The target was the MOSC domain-containing protein from Rhizobium.

Target sequence: MGETVGTIEEIWRYPVCSIGGERLDKASVTVNGIHGDRTHLLVDLDTGEVASPEKTPRWRPALILSSWHNGSEVLVSSSTWEKMAIGPDLDAALSDFMGFRCGIRPIGAAPGTDISRTSSLKPRYEIAPLHLLTVKSVSDLASLLPESVIDRQRFRPNLVLATGSSEDGWLARNWASGTVGGTITEKTKRCGMTMVAQPDLPEDPDILRTIVRQRARCIGVYSGVTDEGTLSVGDTFSLL

Starting minibinder sequence: GLTPEERREREREQLLRLLEQYLRGLRKGAEYDWSDFDDEDNDYSPESPARKAEETAEAFERLLRRL

Backbone model:
Amino acid sequence: MGETVGTIEEIWRYPVCSIGGERLDKASVTVNGIHGDRTHLLVDLDTGEVASPEKTPRWRPALILSSWHNGSEVLVSSSTWEKMAIGPDLDAALSDFMGFRCGIRPIGAAPGTDISRTSSLKPRYEIAPLHLLTVKSVSDLASLLPESVIDRQRFRPNLVLATGSSEDGWLARNWASGTVGGTITEKTKRCGMTMVAQPDLPEDPDILRTIVRQRARCIGVYSGVTDEGTLSVGDTFSLL
Amino acid sequence: GLTPEERREREREQLLRLLEQYLRGLRKGAEYDWSDFDDEDNDYSPESPARKAEETAEAFERLLRRL
Repeated sequence: MGETVGTIEEIWRYPVCSIGGERLDKASVTVNGIHGDRTHLLVDLDTGEVASPEKTPRWRPALILSSWHNGSEVLVSSSTWEKMAIGPDLDAALSDFMGFRCGIRPIGAAPGTDISRTSSLKPRYEIAPLHLLTVKSVSDLASLLPESVIDRQRFRPNLVLATGSSEDGWLARNWASGTVGGTITEKTKRCGMTMVAQPDLPEDPDILRTIVRQRARCIGVYSGVTDEGTLSVGDTFSLL
Repeated sequence: GLTPEERREREREQLLRLLEQYLRGLRKGAEYDWSDFDDEDNDYSPESPARKAEETAEAFERLLRRL
């Protein structure tokens, strides 16, 4: 028996961890999350360094790139080139764009492939299967910062939920939406990516500072997946 | 749609806007007390803003030059 608390307003996928994502009308969900989500990293091909635009200035230009998944492969685009699949042409385009030798590689790529490093390629943070955010928590944060641009894009959610109350009380709850089920596993601790300038979003240090001081460093929640299936924009979202 | 030259000019404008916004944010953040943040989370420490601004300008200069 579940309580409907709202609906899915938006679905997002971010095939490459530090690069912009894509909005979806419908998504396939497995135990690893949305198919094609957060499966790849932008890396320095000479050193093995993983992109950290929020911390390391040379990576900041990556924030104007977009990533996509066409059902079978990851693609990247910029304002000067159309979607391009992973491979030598994309490596060349990215390296020209970034000004140093870099490319997109799958998480878990073995040492000694075409990247100079000693261990498997790993993300800089643990990756939860699903990242959930309510419209309510975004609007509550905006109320604390009336002169800031508080946009859901800053938080890189997979699901943006239109609910009457925020996700703050959902820890350990099970949920269902469409044919998918999940369990809320932790509140999402935020870092510098929340304040970083992006196209159409100004750099704003007040955002991170406010989240840390007034929300105990957290906004949004992570979820595991207990029942695989399909999600669509407009699906009801129920706490069980 | 856009010619290659028009696409390059659009990208240049995006990069310039992003750089300006980043540098402004670093300057603003340098005025805050970040002592309640872990070192790993602190992108705006007083010791780093000038270095980050210089490094960011260098990174964007390379890209802008090619456009």

Nothing was measured: all structures and effects on binding are a model's predictions.

## Mutant 1: E11->S + F37->V

When E11->S + F37->V was introduced into the starting sequence, predicted binding held steady. In the binder's first helix, E11 had hydrogen-bonded to target S79 and T80 and rested against T80 and F97, whereas serine reached only S79. In the binder's loop, valine kept the contact F37 had made with target V212 but gave up L208 and R209. The contacts did not explain why these losses cost so little. The starting design remained the parent sequence.

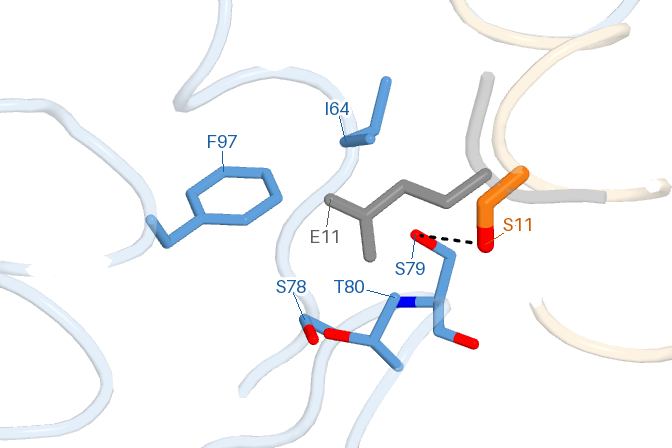
E11->S near target S79, T80 and F97, with the old side chain in gray, the new one in orange and target residues in blue. Each close-up shows one of several predicted models, with close polar atoms joined by dashes; the discussion ignores those that don't recur across predictions.

## Mutant 2: Y22->H

Y22->H was likely a large improvement in modelled binding. This first-helix tyrosine had lain against target R60 and E203. Histidine stayed against R60, hydrogen-bonded to it and also touched target A197. Nearby, the backbones of binder Q21 and target E203 formed a hydrogen bond, while binder Y44 lost its bond to E203. One reading is that tyrosine, with its projecting hydroxyl, was too long for the site. This mutant became the parent sequence.

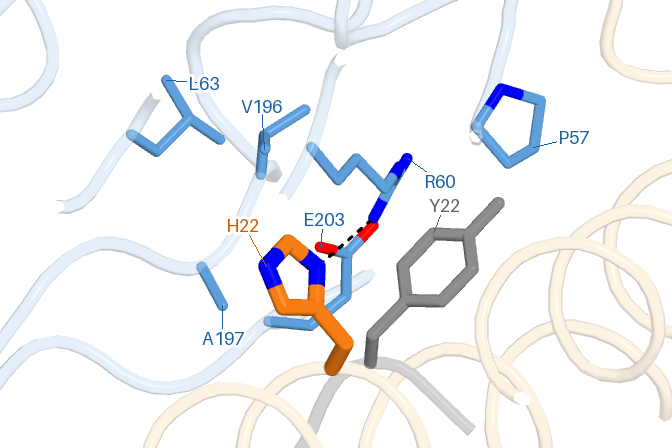
Y22->H among target R60, A197 and E203.

## Mutant 3: Q14->Y

Introduced into the parent sequence, Q14->Y produced no net change in predicted binding. The first-helix glutamine had hydrogen-bonded to target S79, and tyrosine leaned on target I64 instead. Several nonpolar contacts lapsed elsewhere, including binder L15 with target F97 and binder L18 with target A197. The new packing may have only offset what was lost, and the mutation was not kept.

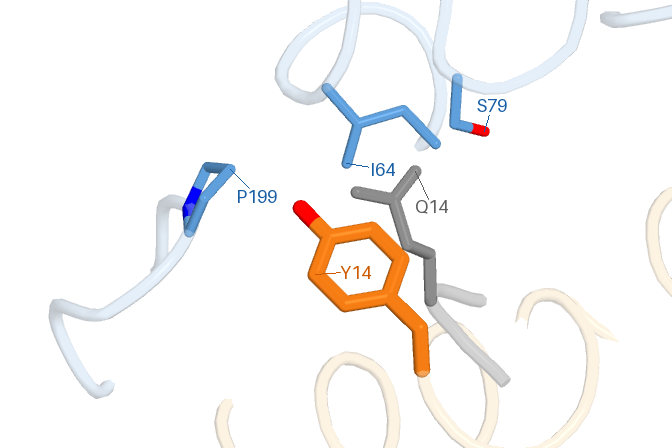
Q14->Y beside target I64, S79 and P199.

## Mutant 4: Y32->M + D43->Q

With Y32->M + D43->Q, predicted affinity was greatly diminished versus the parent sequence. Both mutations lay in the binder's loop. Methionine still met target P205, D206 and R209, but lacked the tyrosine's flat ring and its hydrogen bond to D206. Binder D43 had only grazed target K55, while glutamine bonded to the backbone of target E54 and touched M195. Binder Q21 and L26 also lost contacts with target E203. This mutant alone could not assign the decline to either mutation, and both were dropped.

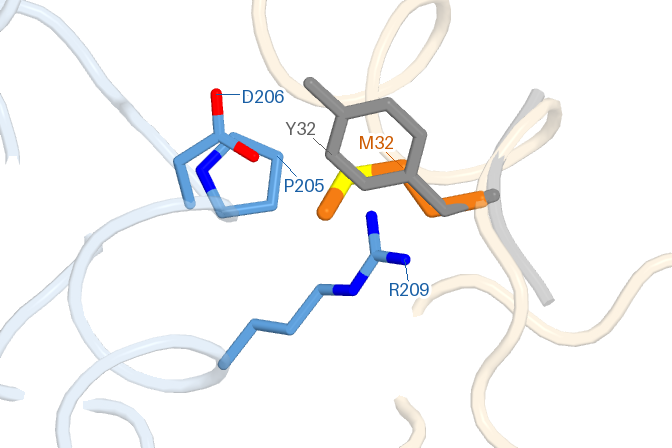
Y32->M against target P205, D206 and R209.

## Mutant 5: H22->F

H22->F was binding-neutral in the prediction. Phenylalanine gave up the histidine's hydrogen bond to target R60 but packed more broadly, against target R60, L63, V196, A197 and E203, and binder T56 picked up a bond to R60. A hydrogen bond from position 22 therefore seemed dispensable. Since phenylalanine is tyrosine without the hydroxyl, the result pointed to that group as the starting design's handicap. The parent sequence kept H22.

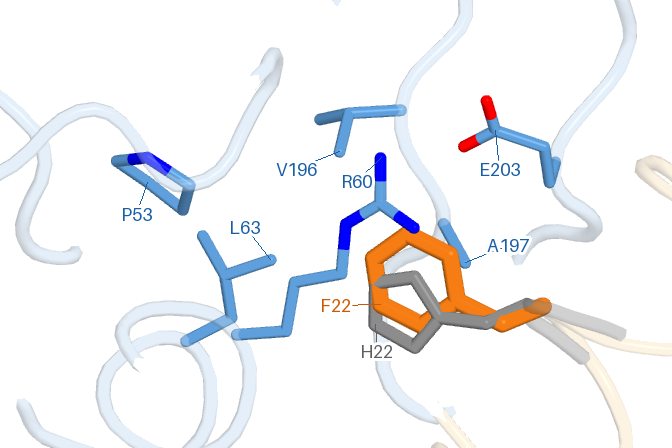
H22->F surrounded by target R60, L63, V196, A197 and E203.

## Mutant 6: H22->W + D36->S

The computed affinity of the H22->W + D36->S mutant appeared far lower than that of the parent sequence. Tryptophan lay against target P57 and R60, without the histidine's bond to R60 or its contact with A197. In the binder's loop, serine gave up the salt bridge from D36 to target R213 and scarcely reached that arginine. An oversized ring, a lost charge pair or both could have been responsible. Neither mutation was carried forward.

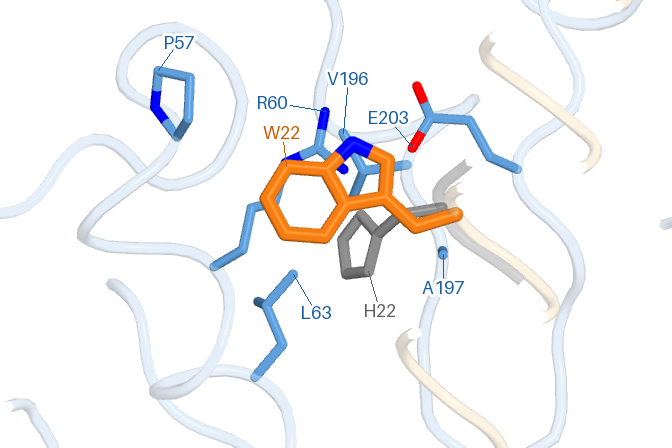
H22->W with target P57, R60 and A197.

## Mutant 7: Q14->E + L63->A

When Q14->E + L63->A was introduced into the parent sequence, predicted binding improved. Glutamate preserved the hydrogen bond from position 14 to target S79. In the second helix, binder L63 had sat against target P61 and M98, whereas alanine only brushed P61 and F97. The first helix gained a salt bridge from R7 to target E82, along with contacts from E11 to target I64 and S78. The helices may have settled differently, but neither mutation was tested alone, so neither could be credited. Both entered the parent sequence.

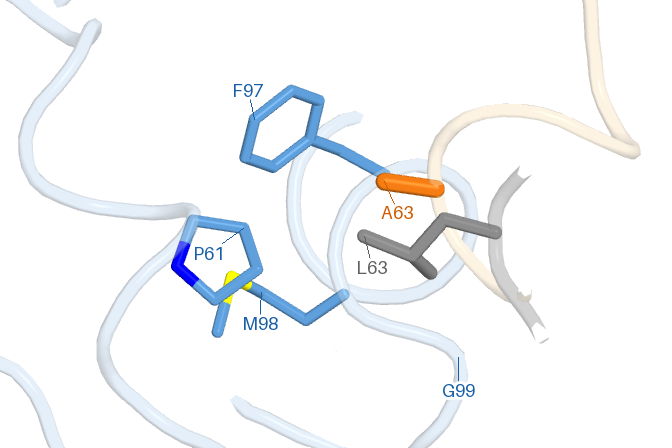
Binder L63->A facing target P61, F97 and M98.

## Mutant 8: D43->Q

D43->Q was likely a wash for modelled binding. The loop aspartate had been only marginally in reach of target E54, K55 and G192, and glutamine made no lasting contact, so the negative charge seemed to matter little. This also made Y32->M the likelier cause of the decline in mutant 4, although the parent sequence had changed in between. D43 stayed.

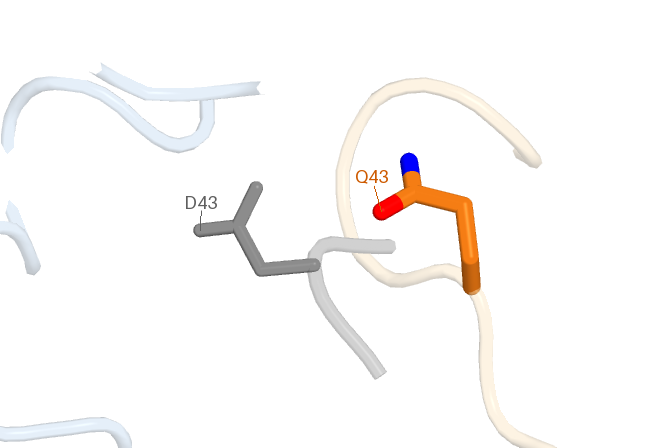
D43->Q with the old binder laid onto the new pose and no target residue near enough to draw.

## Mutant 9: P49->F

Introduced into the parent sequence, P49->F produced a gain in predicted binding. The proline, in the second helix, had made no stable contact with the target. Phenylalanine reached target M195, and since aromatic rings pair well with methionine, covering that side chain plausibly supplied the gain. Replacing proline may also have adjusted the helix: binder K52 bonded to the backbone of target E54. Binder Q21 and L26 regained contacts with target E203, while binder E11 lost some of its own. F49 joined the parent sequence.

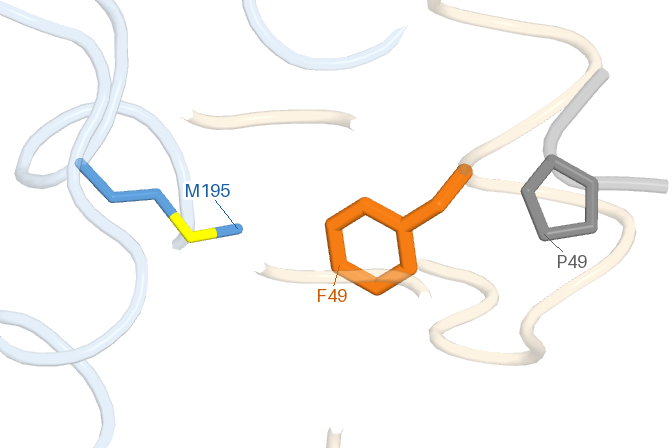
P49->F next to target M195.

## Mutant 10: Y44->W

With Y44->W, predicted affinity was retained from the parent sequence. Tyrosine and tryptophan at this loop position both rested on target M195 and L208. The nonpolar patch apparently accepted either ring, and the larger one found no additional partner. Y44 was kept.

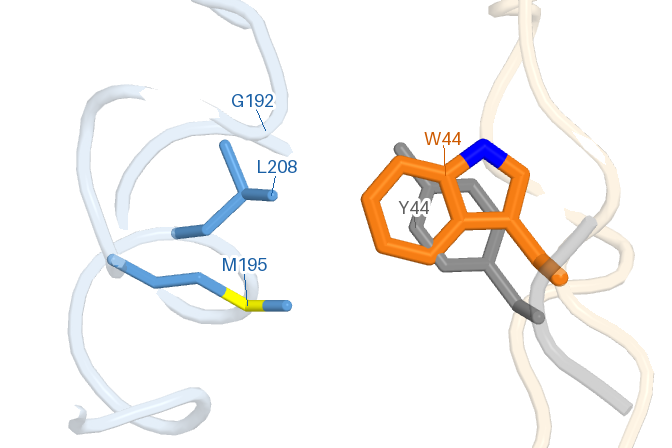
Y44->W beside target G192, M195 and L208.

## Mutant 11: F49->W

F49->W was computed to be binding-neutral. Tryptophan covered target M195 as phenylalanine had, consistent with a general preference for an aromatic side chain here. However, binder Y44 lost its hold on target M195 and L208, and binder K52 came close to the likewise positive target R60. These shifts may have cancelled any benefit of the larger ring. The parent sequence retained F49.

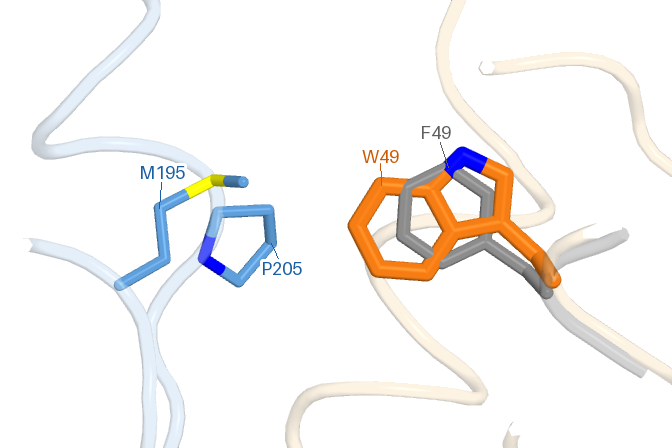
F49->W near target M195 and P205.

## Mutant 12: Y32->F

Seemingly, the Y32->F mutant had the same predicted affinity as the parent sequence. Phenylalanine lost the hydrogen bond to target D206 but maintained the packing against P205, D206 and R209, and the backbone of binder D33 gained a bond to target R213. Read alongside mutants 4 and 8, this suggested that the ring mattered more than the hydroxyl, and that a flexible methionine was a poor substitute even when it touched the same residues. Y32 remained.

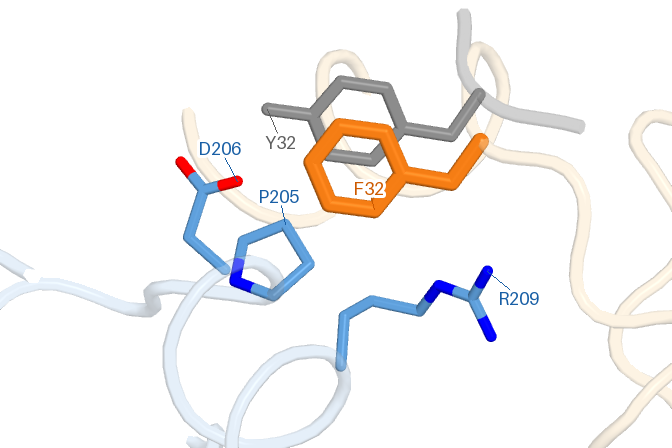
Y32->F against target P205, D206 and R209.

## Mutant 13: A59->L

When A59->L was introduced into the parent sequence, predicted binding declined sharply. The second-helix alanine had fitted against R58 and P61 in a helical stretch of the target. Leucine touched target P57 and R58 and no longer met P61. Binder T56, A63 and L15 lost their packing against target R60, F97 and I64, respectively, although some new contacts formed elsewhere. The longer side chain probably wedged apart surfaces that alanine had allowed to sit close. It was not kept.

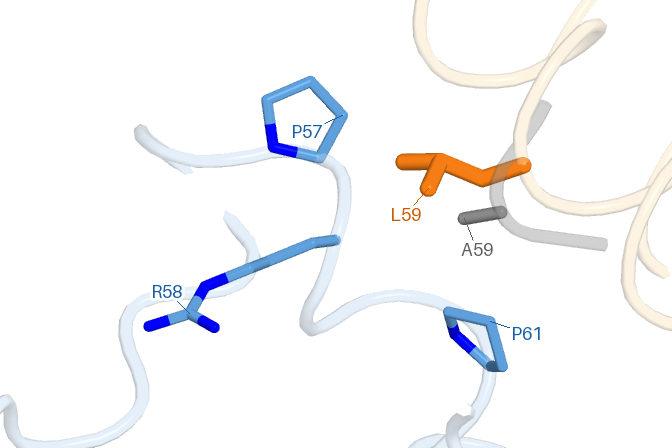
A59->L facing target P57, R58 and P61.

## Mutant 14: G25->A

G25->A was likely a major setback for modelled binding. This first-helix glycine had lightly skirted target E203 and P205. The added methyl group pressed against E203, and the backbone hydrogen bond between binder Q21 and that residue disappeared, as did the contact of binder Y44 with target M195. Mutant 7 had improved despite losing the same bond, so its loss alone was an unlikely explanation. More plausibly, the target loop passed too close to leave room for a side chain. G25 stayed.

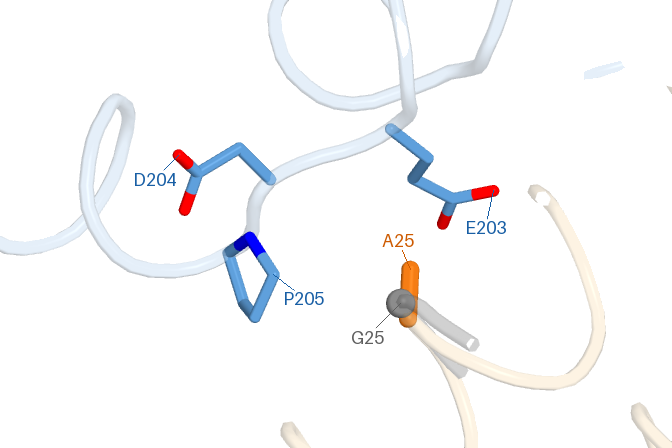
G25->A alongside target E203, D204 and P205.

## Mutant 15: N42->R

Introduced into the parent sequence, N42->R produced no net change in computed binding. The loop asparagine had only glancing contact with target E54, K55 and G192, and arginine found no consistent partner. Binder Y44 gained contact with target G192, while binder E11 lost its hydrogen bond to target T80. Position 42 seemed exposed enough to tolerate a long, charged side chain. The mutation was not carried forward.

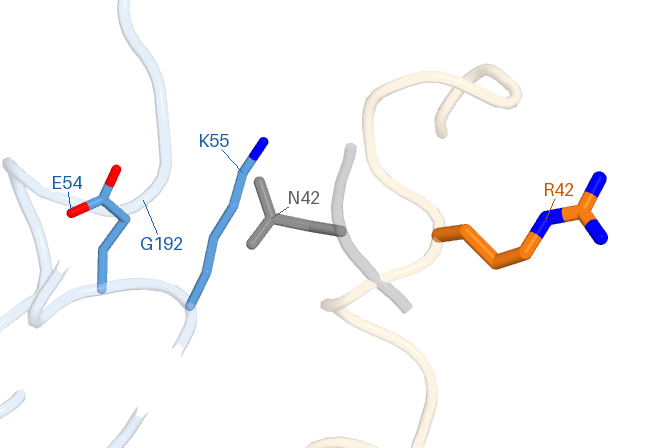
N42->R near target E54, K55 and G192.

## Mutant 16: N42->D

With N42->D, expected affinity stayed level with the parent sequence. Aspartate settled against target K55, which asparagine had merely brushed, but formed no salt bridge. With neither charge making a difference, position 42 appeared peripheral to the interface, and N42 was kept.

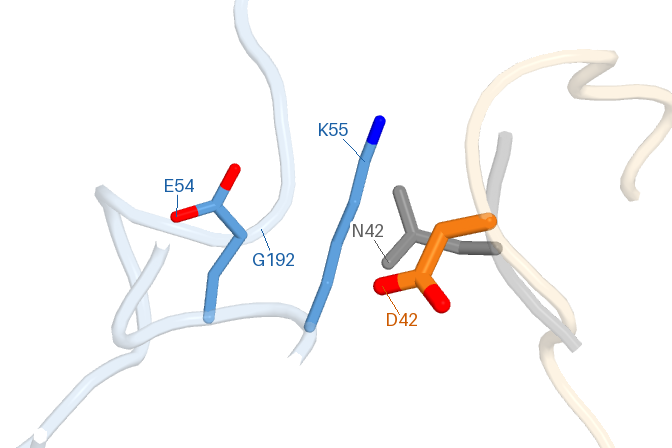
N42->D near target E54, K55 and G192.

## The resulting design

The best design was mutant 9, which carried Y22->H + Q14->E + L63->A + P49->F. It was predicted to bind far better than the starting sequence, and its interface was modelled with confidence.

Final sequence: GLTPEERREREREELLRLLEQHLRGLRKGAEYDWSDFDDEDNDYSPESFARKAEETAEAFERALRRL

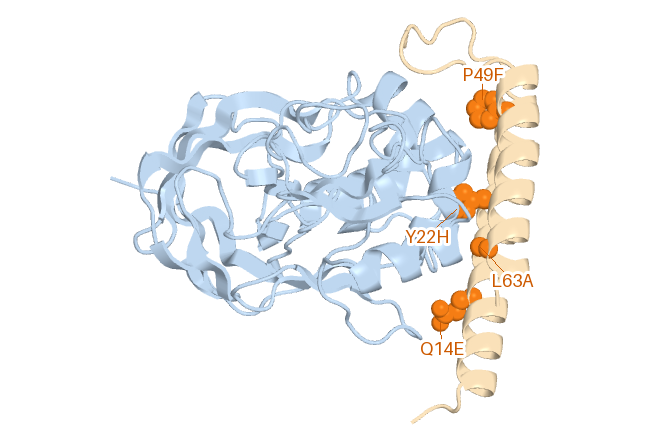
The whole final complex, with the target in pale blue, the binder in pale orange and the side chains that differ from the start as orange spheres.

## What the predictions favored

On the binder's first helix, the predictions favored a compact ring at position 22, histidine or phenylalanine, against target R60 and A197, and glycine at position 25 beside target E203. Binder L15 and L18 supplied nonpolar packing around target I64, F97 and A197, and binder K28 paired with target D206, although these positions were never varied.

In the binder's loop, the favored side chains were aromatic: tyrosine or phenylalanine at 32, over target P205, D206 and R209, and tyrosine or tryptophan at 44, over target M195 and L208. The salt bridge from binder D36 to target R213 looked worth keeping, though its value was never isolated. Positions 42 and 43 tolerated changes of charge.

On the second helix, the predictions favored phenylalanine or tryptophan at 49 to cover target M195, and a small residue at 59 against target R58 and P61. Binder A63 and E14 were supported only as a pair.

The changes to avoid were added bulk at binder positions 25 and 59, tyrosine at 22, tryptophan at 22 combined with serine at 36, and probably the loss of the ring at 32.